The starting design was a 92-residue helical minibinder that lay with its third helix across the target, a DUF2274 domain-containing protein from Rhizobium.

Target sequence: MFSDQGKGPPPKGPMDPELLEIIYKNVEMVHKAARLKTPPHKLAVIAAEMYNELLGRVVDVRDRAIVEAVIPILGNELRKRLLEATSEPGSGKRSAS

Starting design: DLEELRRVLERIYRAIHRASIEELRRFAREAERFLKRLHREMDEAEARGEKDLRELHILYMQFLILLRTIKRRIRRLLRRRRRRRRRARRSA

Computed backbone of the complex, before any changes:
């Protein structure tokens, strides 16, 4: 059991609700900017995947300054994937040069 | 009743590293049931026009991450078991 001295939020670990909220809002904002009406449960799936990407990129997710710097980068990567997926189904190299 | 789900989440998360494959499968089934319940609660809350769904969204993510962690652990343990069986057969 953690000490409640300081009476702050739960420990800043992989399941930190404040971190997850930041990630969820980033995913929500990216989808809204792409004009996608994605249901909340699907946004949560994508946000959980972004959380896993974060774990692979930062040494310690308890370092709030680093995490907050990386999340916008992951959000931009998500934005690019969404634009690629929605703009041209089957897009890619079409012809041999 | 979300507090109860948070306590379940924390207890399972802390137990994963010591759990047997059978215990992990039980944890996964429990997590899946809670995910279905939370999904319905989110859908119903949206249909009612509720604006503050933060706790539901976060808890849903937490159980998703938990379930993924459990499944990875099961796969790792099964791979270790399979490698041991292959080595035992080659030694025989």
């Amino acid at each position: 059991m953690f000490s409640d001295q300081g009476k702050g939020p739960p420990p800043k670990g992989p399941m930190d609700p404040e971190l997850l909220e930041i990630i969820y809002k980033n995913v929500e904002m990216v989808h809204k900017a792409a004009r996608l009406k994605t249901p909340p449960h699907k946004l949560a799936v994508i946000a959980a995947e972004m959380y896993n990407e974060l774990l692979g990129r930062v040494v310690d997710v308890r370092d709030r300054a680093i995490v907050e710097a990386v999340i916008p980068i992951l959000g931009n990567e998500l934005r690019k994937r969404l634009l690629e997926a929605t703009s041209e189904p089957g897009s890619g190299k079409r012809s041999a040069s | 009743d979300l507090e109860e789900l948070r306590r379940v989440l924390e207890r399972i998360y802390r137990a994963i590293h010591r759990a047997s494959i059978e215990e992990l499968r039980r944890f996964a089934r429990e997590a899946e049931r809670f995910l279905k319940r939370l999904h319905r609660e989110m859908d119903e809350a949206e249909a009612r026009g509720e604006k503050d769904l933060r706790e539901l969204h976060i808890l849903y993510m937490q159980f998703l991450i938990l379930l993924r962690t459990i499944k990875r652990r099961i796969r790792r343990l099964l791979r270790r078991r399979r490698r041991r069986r292959r080595r035992a057969r080659r030694s025989a």

Helix 3 covered a largely nonpolar patch formed by target Leu20, Tyr24, Ala44, Val45, Ala47, Ala48 and Tyr51. Helix 1 met the target loop at Pro14 and Met15, and helix 2 met target Pro40 and His41. All structures and binding effects described here were computed rather than measured. Each variant was made from the best design so far, called the parent.

## p.Arg14Val and p.Tyr60Trp

Binder Arg14, in helix 1, had no persistent partner, while Tyr60, in helix 3, rested on target His41 and Ala44. Set against the parent, the double variant was predicted to be a far weaker binder. It could not be placed reliably on the target. The larger indole may have crowded the interface, but neither mutation was tested alone.

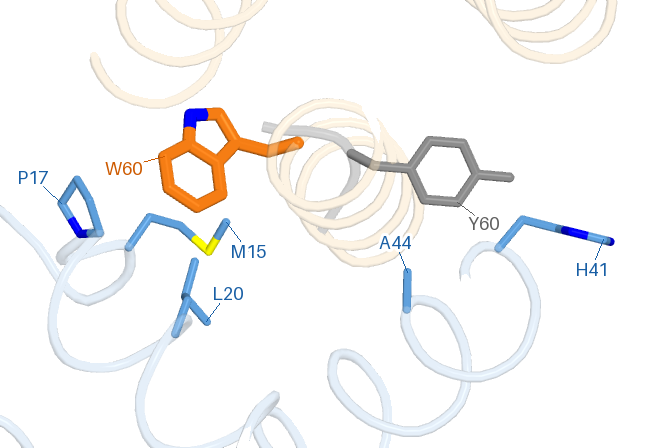
Binder p.Tyr60Trp, with the old side chain gray, the new one orange, and target residues, including His41 and Ala44, blue. Each close-up shows one of several predicted models, with close polar atoms joined by dashes; the text follows the consensus of the predictions, so the two can differ.

## p.Leu9Asp and p.Ile58Leu

Binder Leu9, in helix 1, touched target Met15, and Ile58, in helix 3, lay against target Pro17, Leu20 and Glu21. The computed outcome was a large loss of binding. The binder sat differently, with Asp9 grazing target His41 and Leu58 on target Val45 and Ala48. A carboxylate would plausibly be unwelcome beside methionine, though either mutation could have contributed.

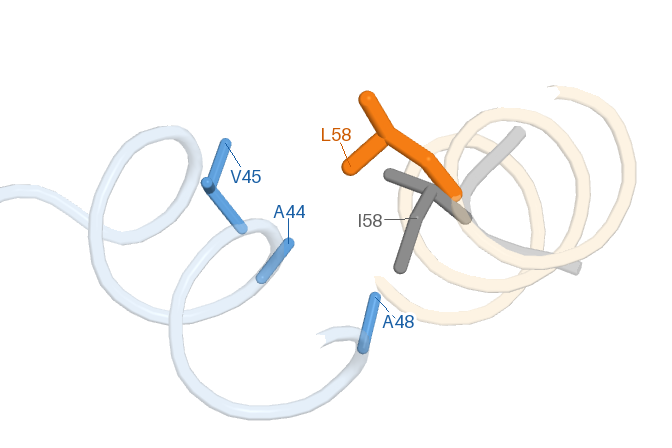
Binder p.Ile58Leu with target Ala44, Val45 and Ala48, the parent overlaid on the new pose.

## p.His17Trp

Binder His17 occupied a loop and made no lasting contact with the target. Modelling p.His17Trp suggested essentially unchanged binding, and the parent was kept. The tryptophan reached target Pro9, but this peripheral contact apparently added little.

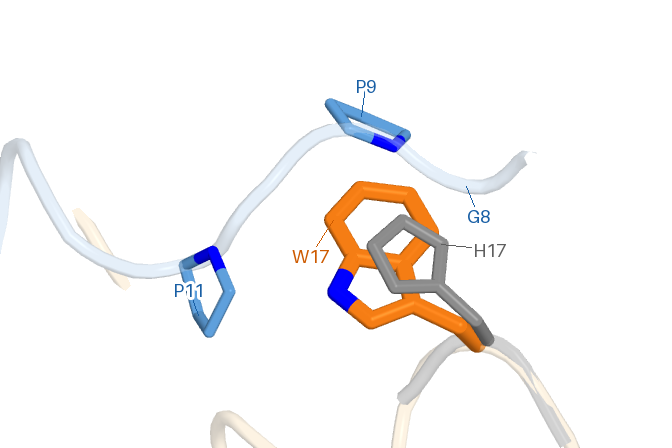
Binder p.His17Trp with target Gly8, Pro9 and Pro11, the parent overlaid on the new pose.

## p.His39Asn and p.Met61Leu

Binder His39, in helix 2, leaned on target His41 and hydrogen-bonded to it. Binder Met61, in helix 3, nestled among target Leu20, Tyr24, Ala44 and Ala47. Relative to the parent, the pair was predicted to strongly disfavor complex formation. No dependable arrangement emerged. The shorter asparagine may have missed the hydrogen bond, or branched leucine may have fitted poorly where flexible methionine had lain.

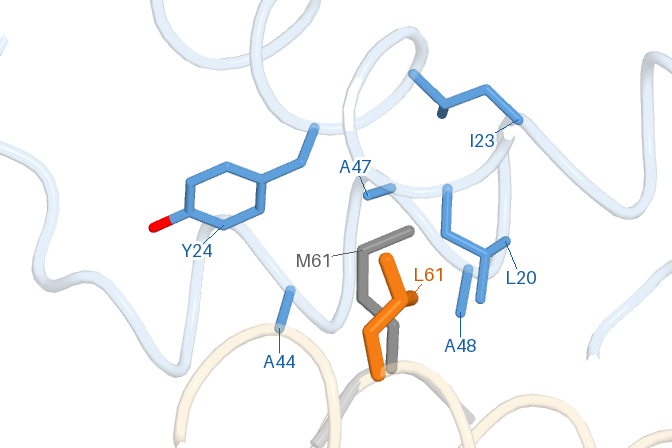
Binder p.Met61Leu with target Leu20, Tyr24, Ala44 and Ala47.

## p.Leu9Ile and p.Arg54Asn

Binder Leu9 contacted target Met15, and Arg54, early in helix 3, lay along target Glu21. This variant was modelled as a much weaker binder than the parent. The pose shifted, with Asn54 hydrogen-bonding to target Glu21 and Ile9 only brushing target Pro14 and Met15. The new bond perhaps could not offset looser packing or the loss of a positive charge near glutamate.

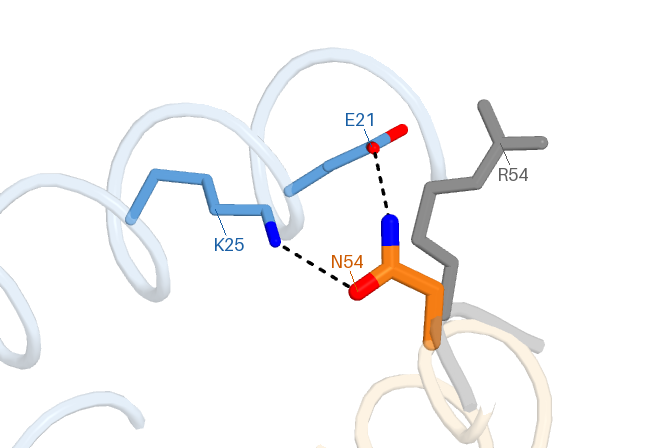
Binder p.Arg54Asn with target Glu21 and Lys25.

## p.Met61Tyr

This mutation put an aromatic ring where binder Met61 met target Leu20, Tyr24, Ala44 and Ala47. The predicted result was a large loss of binding. In a different pose, Tyr61 hydrogen-bonded to the target backbone at Leu20 and Tyr24 and contacted target Leu20, Ala47, Ala48 and Tyr51. The rigid ring probably could be accommodated only by moving the binder.

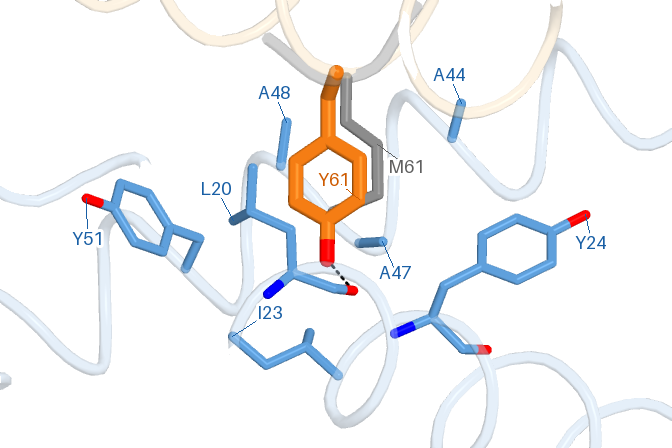
Binder p.Met61Tyr with target Leu20, Tyr24, Ala47, Ala48 and Tyr51.

## p.Ile65Trp

Binder Ile65, in helix 3, sat between target Met15, Leu20, Ala48 and Tyr51. Calculations on p.Ile65Trp pointed to far poorer binding. The binder's placement became uncertain, suggesting that a site suited to isoleucine had too little room for an indole.

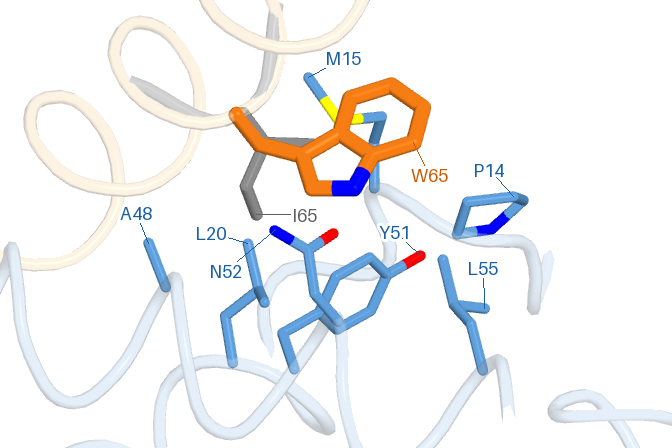
Binder p.Ile65Trp overlaid on the parent's pose, with target Met15, Leu20, Ala48 and Tyr51.

## p.Gln62Trp

Binder Gln62, in helix 3, hydrogen-bonded to the backbone of target Met15 and touched both that residue and target Leu20. Compared with the parent, p.Gln62Trp was expected to hinder complex formation severely. No well-defined complex was obtained. Tryptophan likely forfeited the amide's hydrogen bond while adding awkward bulk.

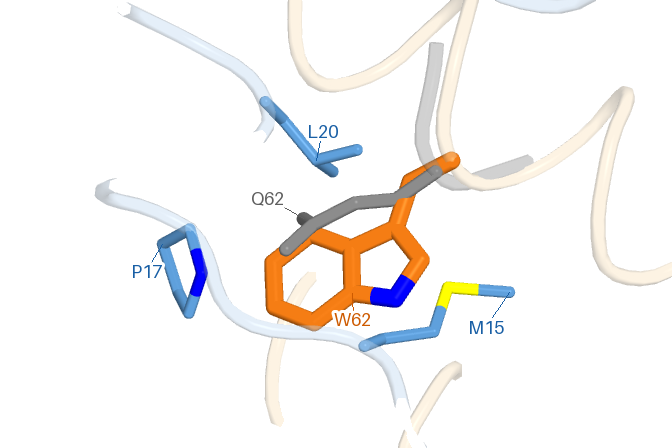
Binder p.Gln62Trp with target Met15, Pro17 and Leu20.

## p.Tyr60Phe and p.Arg68Pro

Binder Tyr60 lay on target His41 and Ala44, and Arg68, further along helix 3, on target Asn52. The variant was a weaker predicted binder than the parent. Phe60 kept the ring's contacts, Pro68 scarcely reached target Asn52, and binder Tyr13 picked up target Pro11. Proline, which lacks the backbone NH used in helical hydrogen bonding, seemed the likelier cause, though it was not isolated.

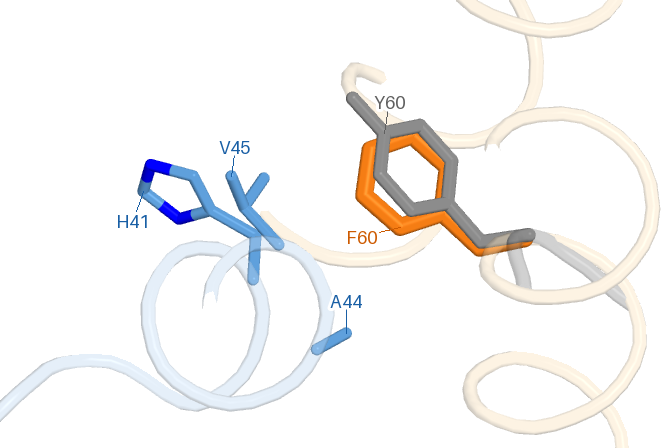
Binder p.Tyr60Phe with target His41, Ala44 and Val45, the parent overlaid on the new pose.

## p.Arg68Pro and p.Arg72Tyr

Binder Arg68 touched target Asn52, whereas Arg72, a turn later, had no regular partner. The modelled outcome was a large drop in binding. Pro68 made no sustained contact, and Tyr72 only skimmed target Gln5, Lys7 and Gly8. Binder Tyr13 and Thr69 gained target Gly13 and Pro10, respectively. A proline-disturbed helix would fit both variants at position 68, although their partner mutations may also have mattered.

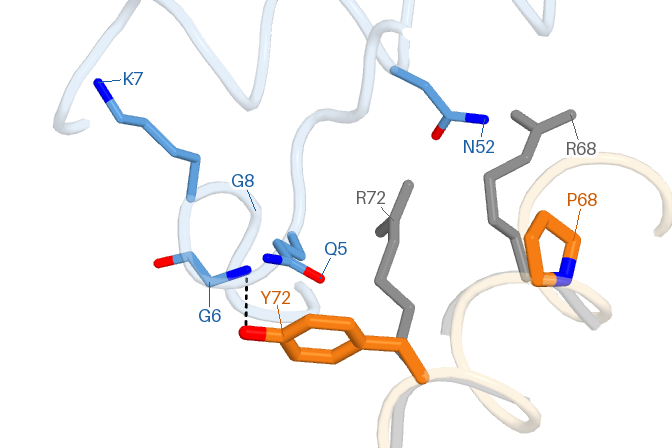
Binder p.Arg68Pro and p.Arg72Tyr with target Gln5, Lys7, Gly8 and Asn52, the parent overlaid on the new pose.

## p.Thr69Gln

Binder Thr69, in helix 3, had no consistent contact with the target. Modelling p.Thr69Gln suggested better binding, and this variant became the parent. Gln69 had no stable partner either, so the contacts did not explain the gain. Glutamine's greater helix propensity was one possible reason.

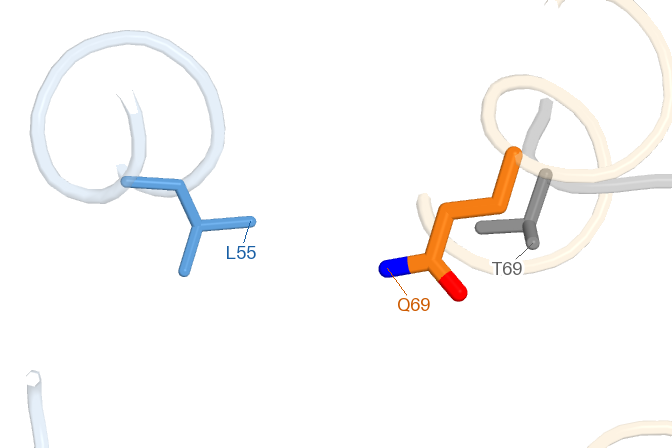
Binder p.Thr69Gln with target Leu55.

## p.Tyr13Glu and p.His57Val

Binder Tyr13, in helix 1, covered target Pro14 and Met15, while His57, in helix 3, met target Tyr24 and Pro40. Relative to the parent, the pair was predicted to favor complex formation, and both were carried forward with p.Thr69Gln. Glu13 retained target Met15, Val57 retained target Tyr24, and binder Leu53 now reached target Pro40. Compact, nonpolar valine may have suited the tyrosine ring, but its share could not be separated from that of Glu13.

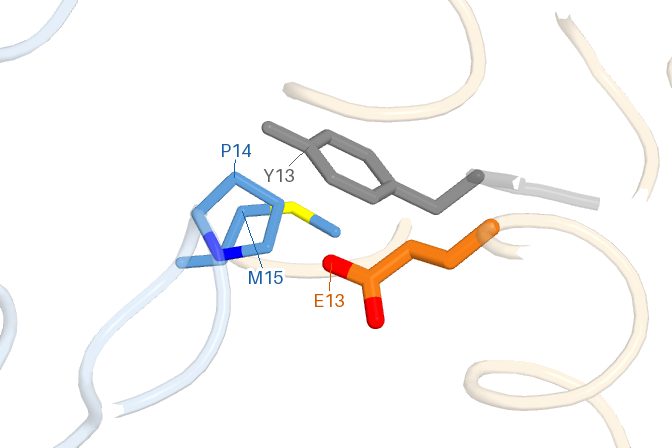
Binder p.Tyr13Glu with target Pro14 and Met15.

## p.Val57Leu and p.Leu64Lys

In helix 3 of the new parent, Val57 touched target Tyr24, and Leu64 covered target Val45 and Ala48. The double variant was computed to be a far weaker binder. It had no trustworthy pose, possibly because lysine brought a charge onto a nonpolar surface with nothing to compensate it.

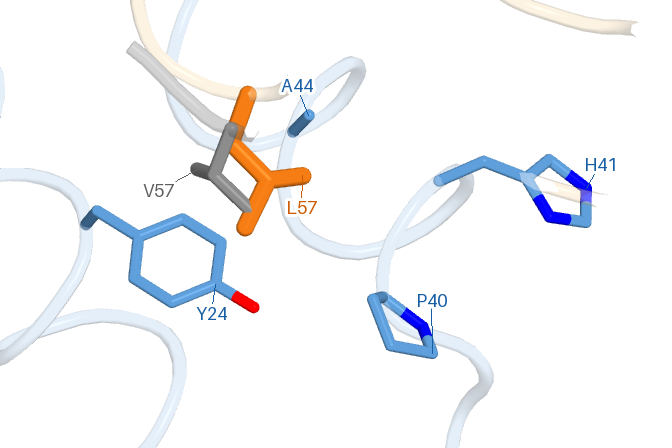
Binder p.Val57Leu with target Tyr24, Pro40, His41 and Ala44.

## p.Leu9Met

Binder Leu9 still rested on target Met15. The predicted outcome of p.Leu9Met was no real change in binding, so the parent stayed. Met9 reached target Pro14 as well as Met15, while binder Glu13 lost its contact with the latter, in what may have been an even trade.

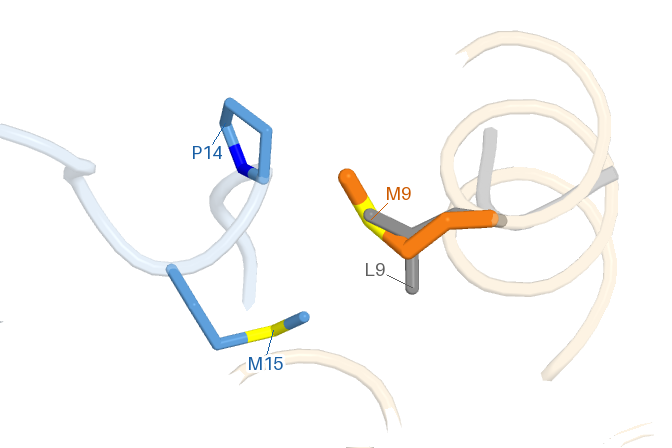
Binder p.Leu9Met with target Pro14 and Met15.

## p.Val57Leu

Here binder Val57, which lay against target Tyr24, was changed alone. The calculations suggested about the same binding, and valine was retained. Leu57 added target Pro40, but binder Ile58 lost target Leu20 and Glu21, and binder Met61 lost target Ala47. That leucine was tolerated implicated p.Leu64Lys in the earlier double variant's predicted loss.

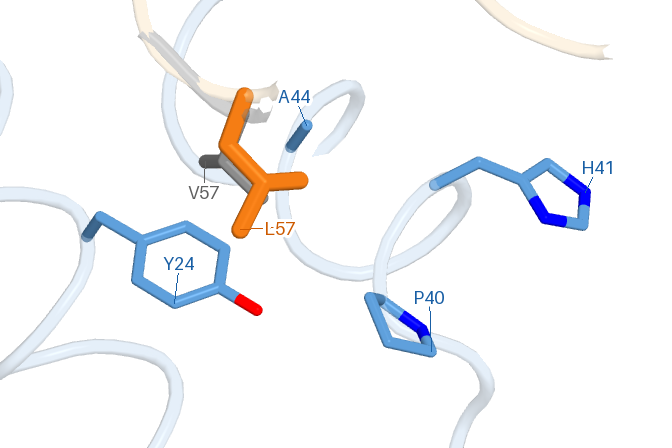
Binder p.Val57Leu with target Tyr24, Pro40, His41 and Ala44.

## p.Leu66Val

Binder Leu66, in helix 3, contacted target Met15 in the parent. In the model, p.Leu66Val seemed to leave complex formation unaffected, and it was not adopted. The shorter valine hardly reached target Met15, and binder Leu9 lost touch with it too, suggesting some slack in the packing around that methionine.

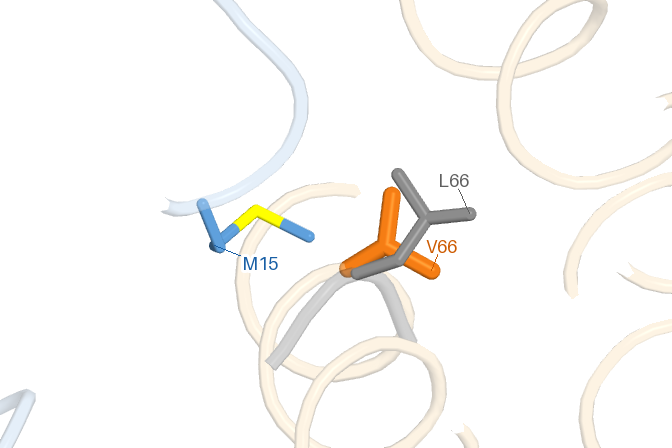
Binder p.Leu66Val with target Met15.

## p.Ile65Tyr

Binder Ile65 bridged target Met15, Leu20, Ala48 and Tyr51. Set against the parent, the tyrosine variant was predicted to be a weaker binder. Tyr65 touched target Pro14, Met15 and Tyr51 but gave up Leu20 and Ala48. Binder Met42 gained target Pro40, and binder Leu66 lost target Met15. As with tryptophan, the ring appeared too large to sit where isoleucine had.

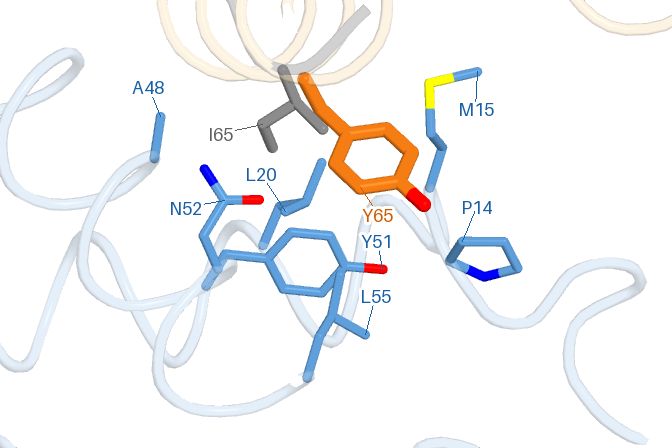
Binder p.Ile65Tyr with target Pro14, Met15, Leu20, Ala48 and Tyr51.

## p.Ile58Met

Binder Ile58 sat against target Pro17, Leu20 and Glu21. The computed outcome of p.Ile58Met was a loss of binding. Met58 kept target Leu20 and Glu21 but exchanged Pro17 for Tyr24. Isoleucine's beta-branched shape probably fitted better, which would also agree with the earlier variant carrying leucine here.

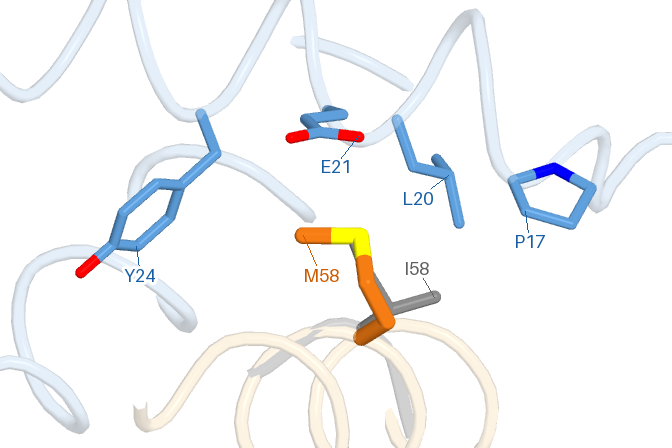
Binder p.Ile58Met with target Pro17, Leu20, Glu21 and Tyr24.

## p.Met61Trp

Binder Met61 remained tucked among target Leu20, Tyr24, Ala44 and Ala47. Modelling p.Met61Trp indicated far poorer binding. The binder could not be positioned with confidence. Together with the leucine and tyrosine variants, this suggested a site suited to a slender, flexible side chain.

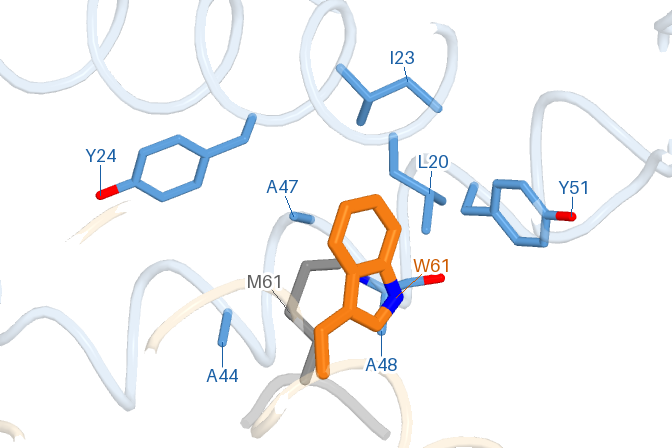
Binder p.Met61Trp with target Leu20, Tyr24, Ala44 and Ala47.

## The resulting design

The best design carried p.Tyr13Glu, p.His57Val and p.Thr69Gln. It was predicted to bind far better than the starting design, with a confidently modelled interface.

Final design: DLEELRRVLERIERAIHRASIEELRRFAREAERFLKRLHREMDEAEARGEKDLRELVILYMQFLILLRQIKRRIRRLLRRRRRRRRRARRSA

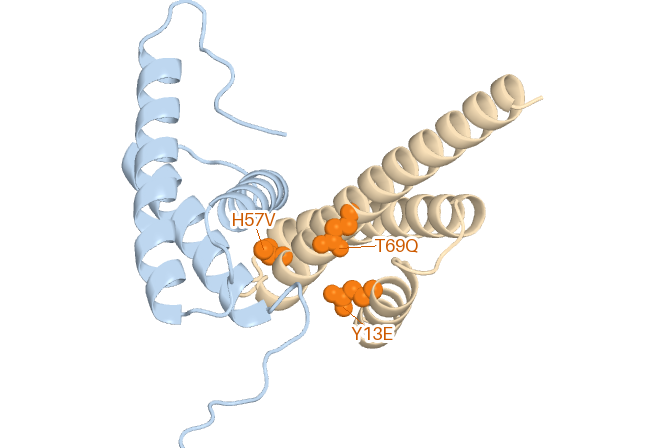
The final complex, with the target pale blue, the binder pale orange, and the side chains changed by p.Tyr13Glu, p.His57Val and p.Thr69Gln as orange spheres.

## What the target wanted

The predictions favored an intact helix 3 presenting closely fitted side chains to the target's nonpolar patch. On the binder, that meant beta-branched Ile58 against target Pro17 and Leu20, flexible Met61 between target Tyr24 and Ala44, nonpolar Leu64 over target Val45 and Ala48, and compact Ile65 beside target Tyr51. Binder Gln62 supplied an amide for the backbone of target Met15. The best design also kept an aromatic ring at binder position 60 and a hydrogen-bonding histidine at 39, both facing target His41, though neither was tested alone.

The edges allowed more freedom. The binder tolerated leucine or methionine at 9, and valine or leucine at 57 and 66. Predicted gains came from glutamine at 69 and from glutamate at 13 together with valine at 57. The predictions argued against aromatic bulk at binder positions 61, 62 and 65 and, less directly, against charge at 9 or 64 and proline at 68. New hydrogen bonds or peripheral contacts were no sign of better predicted binding when the central fit was disturbed.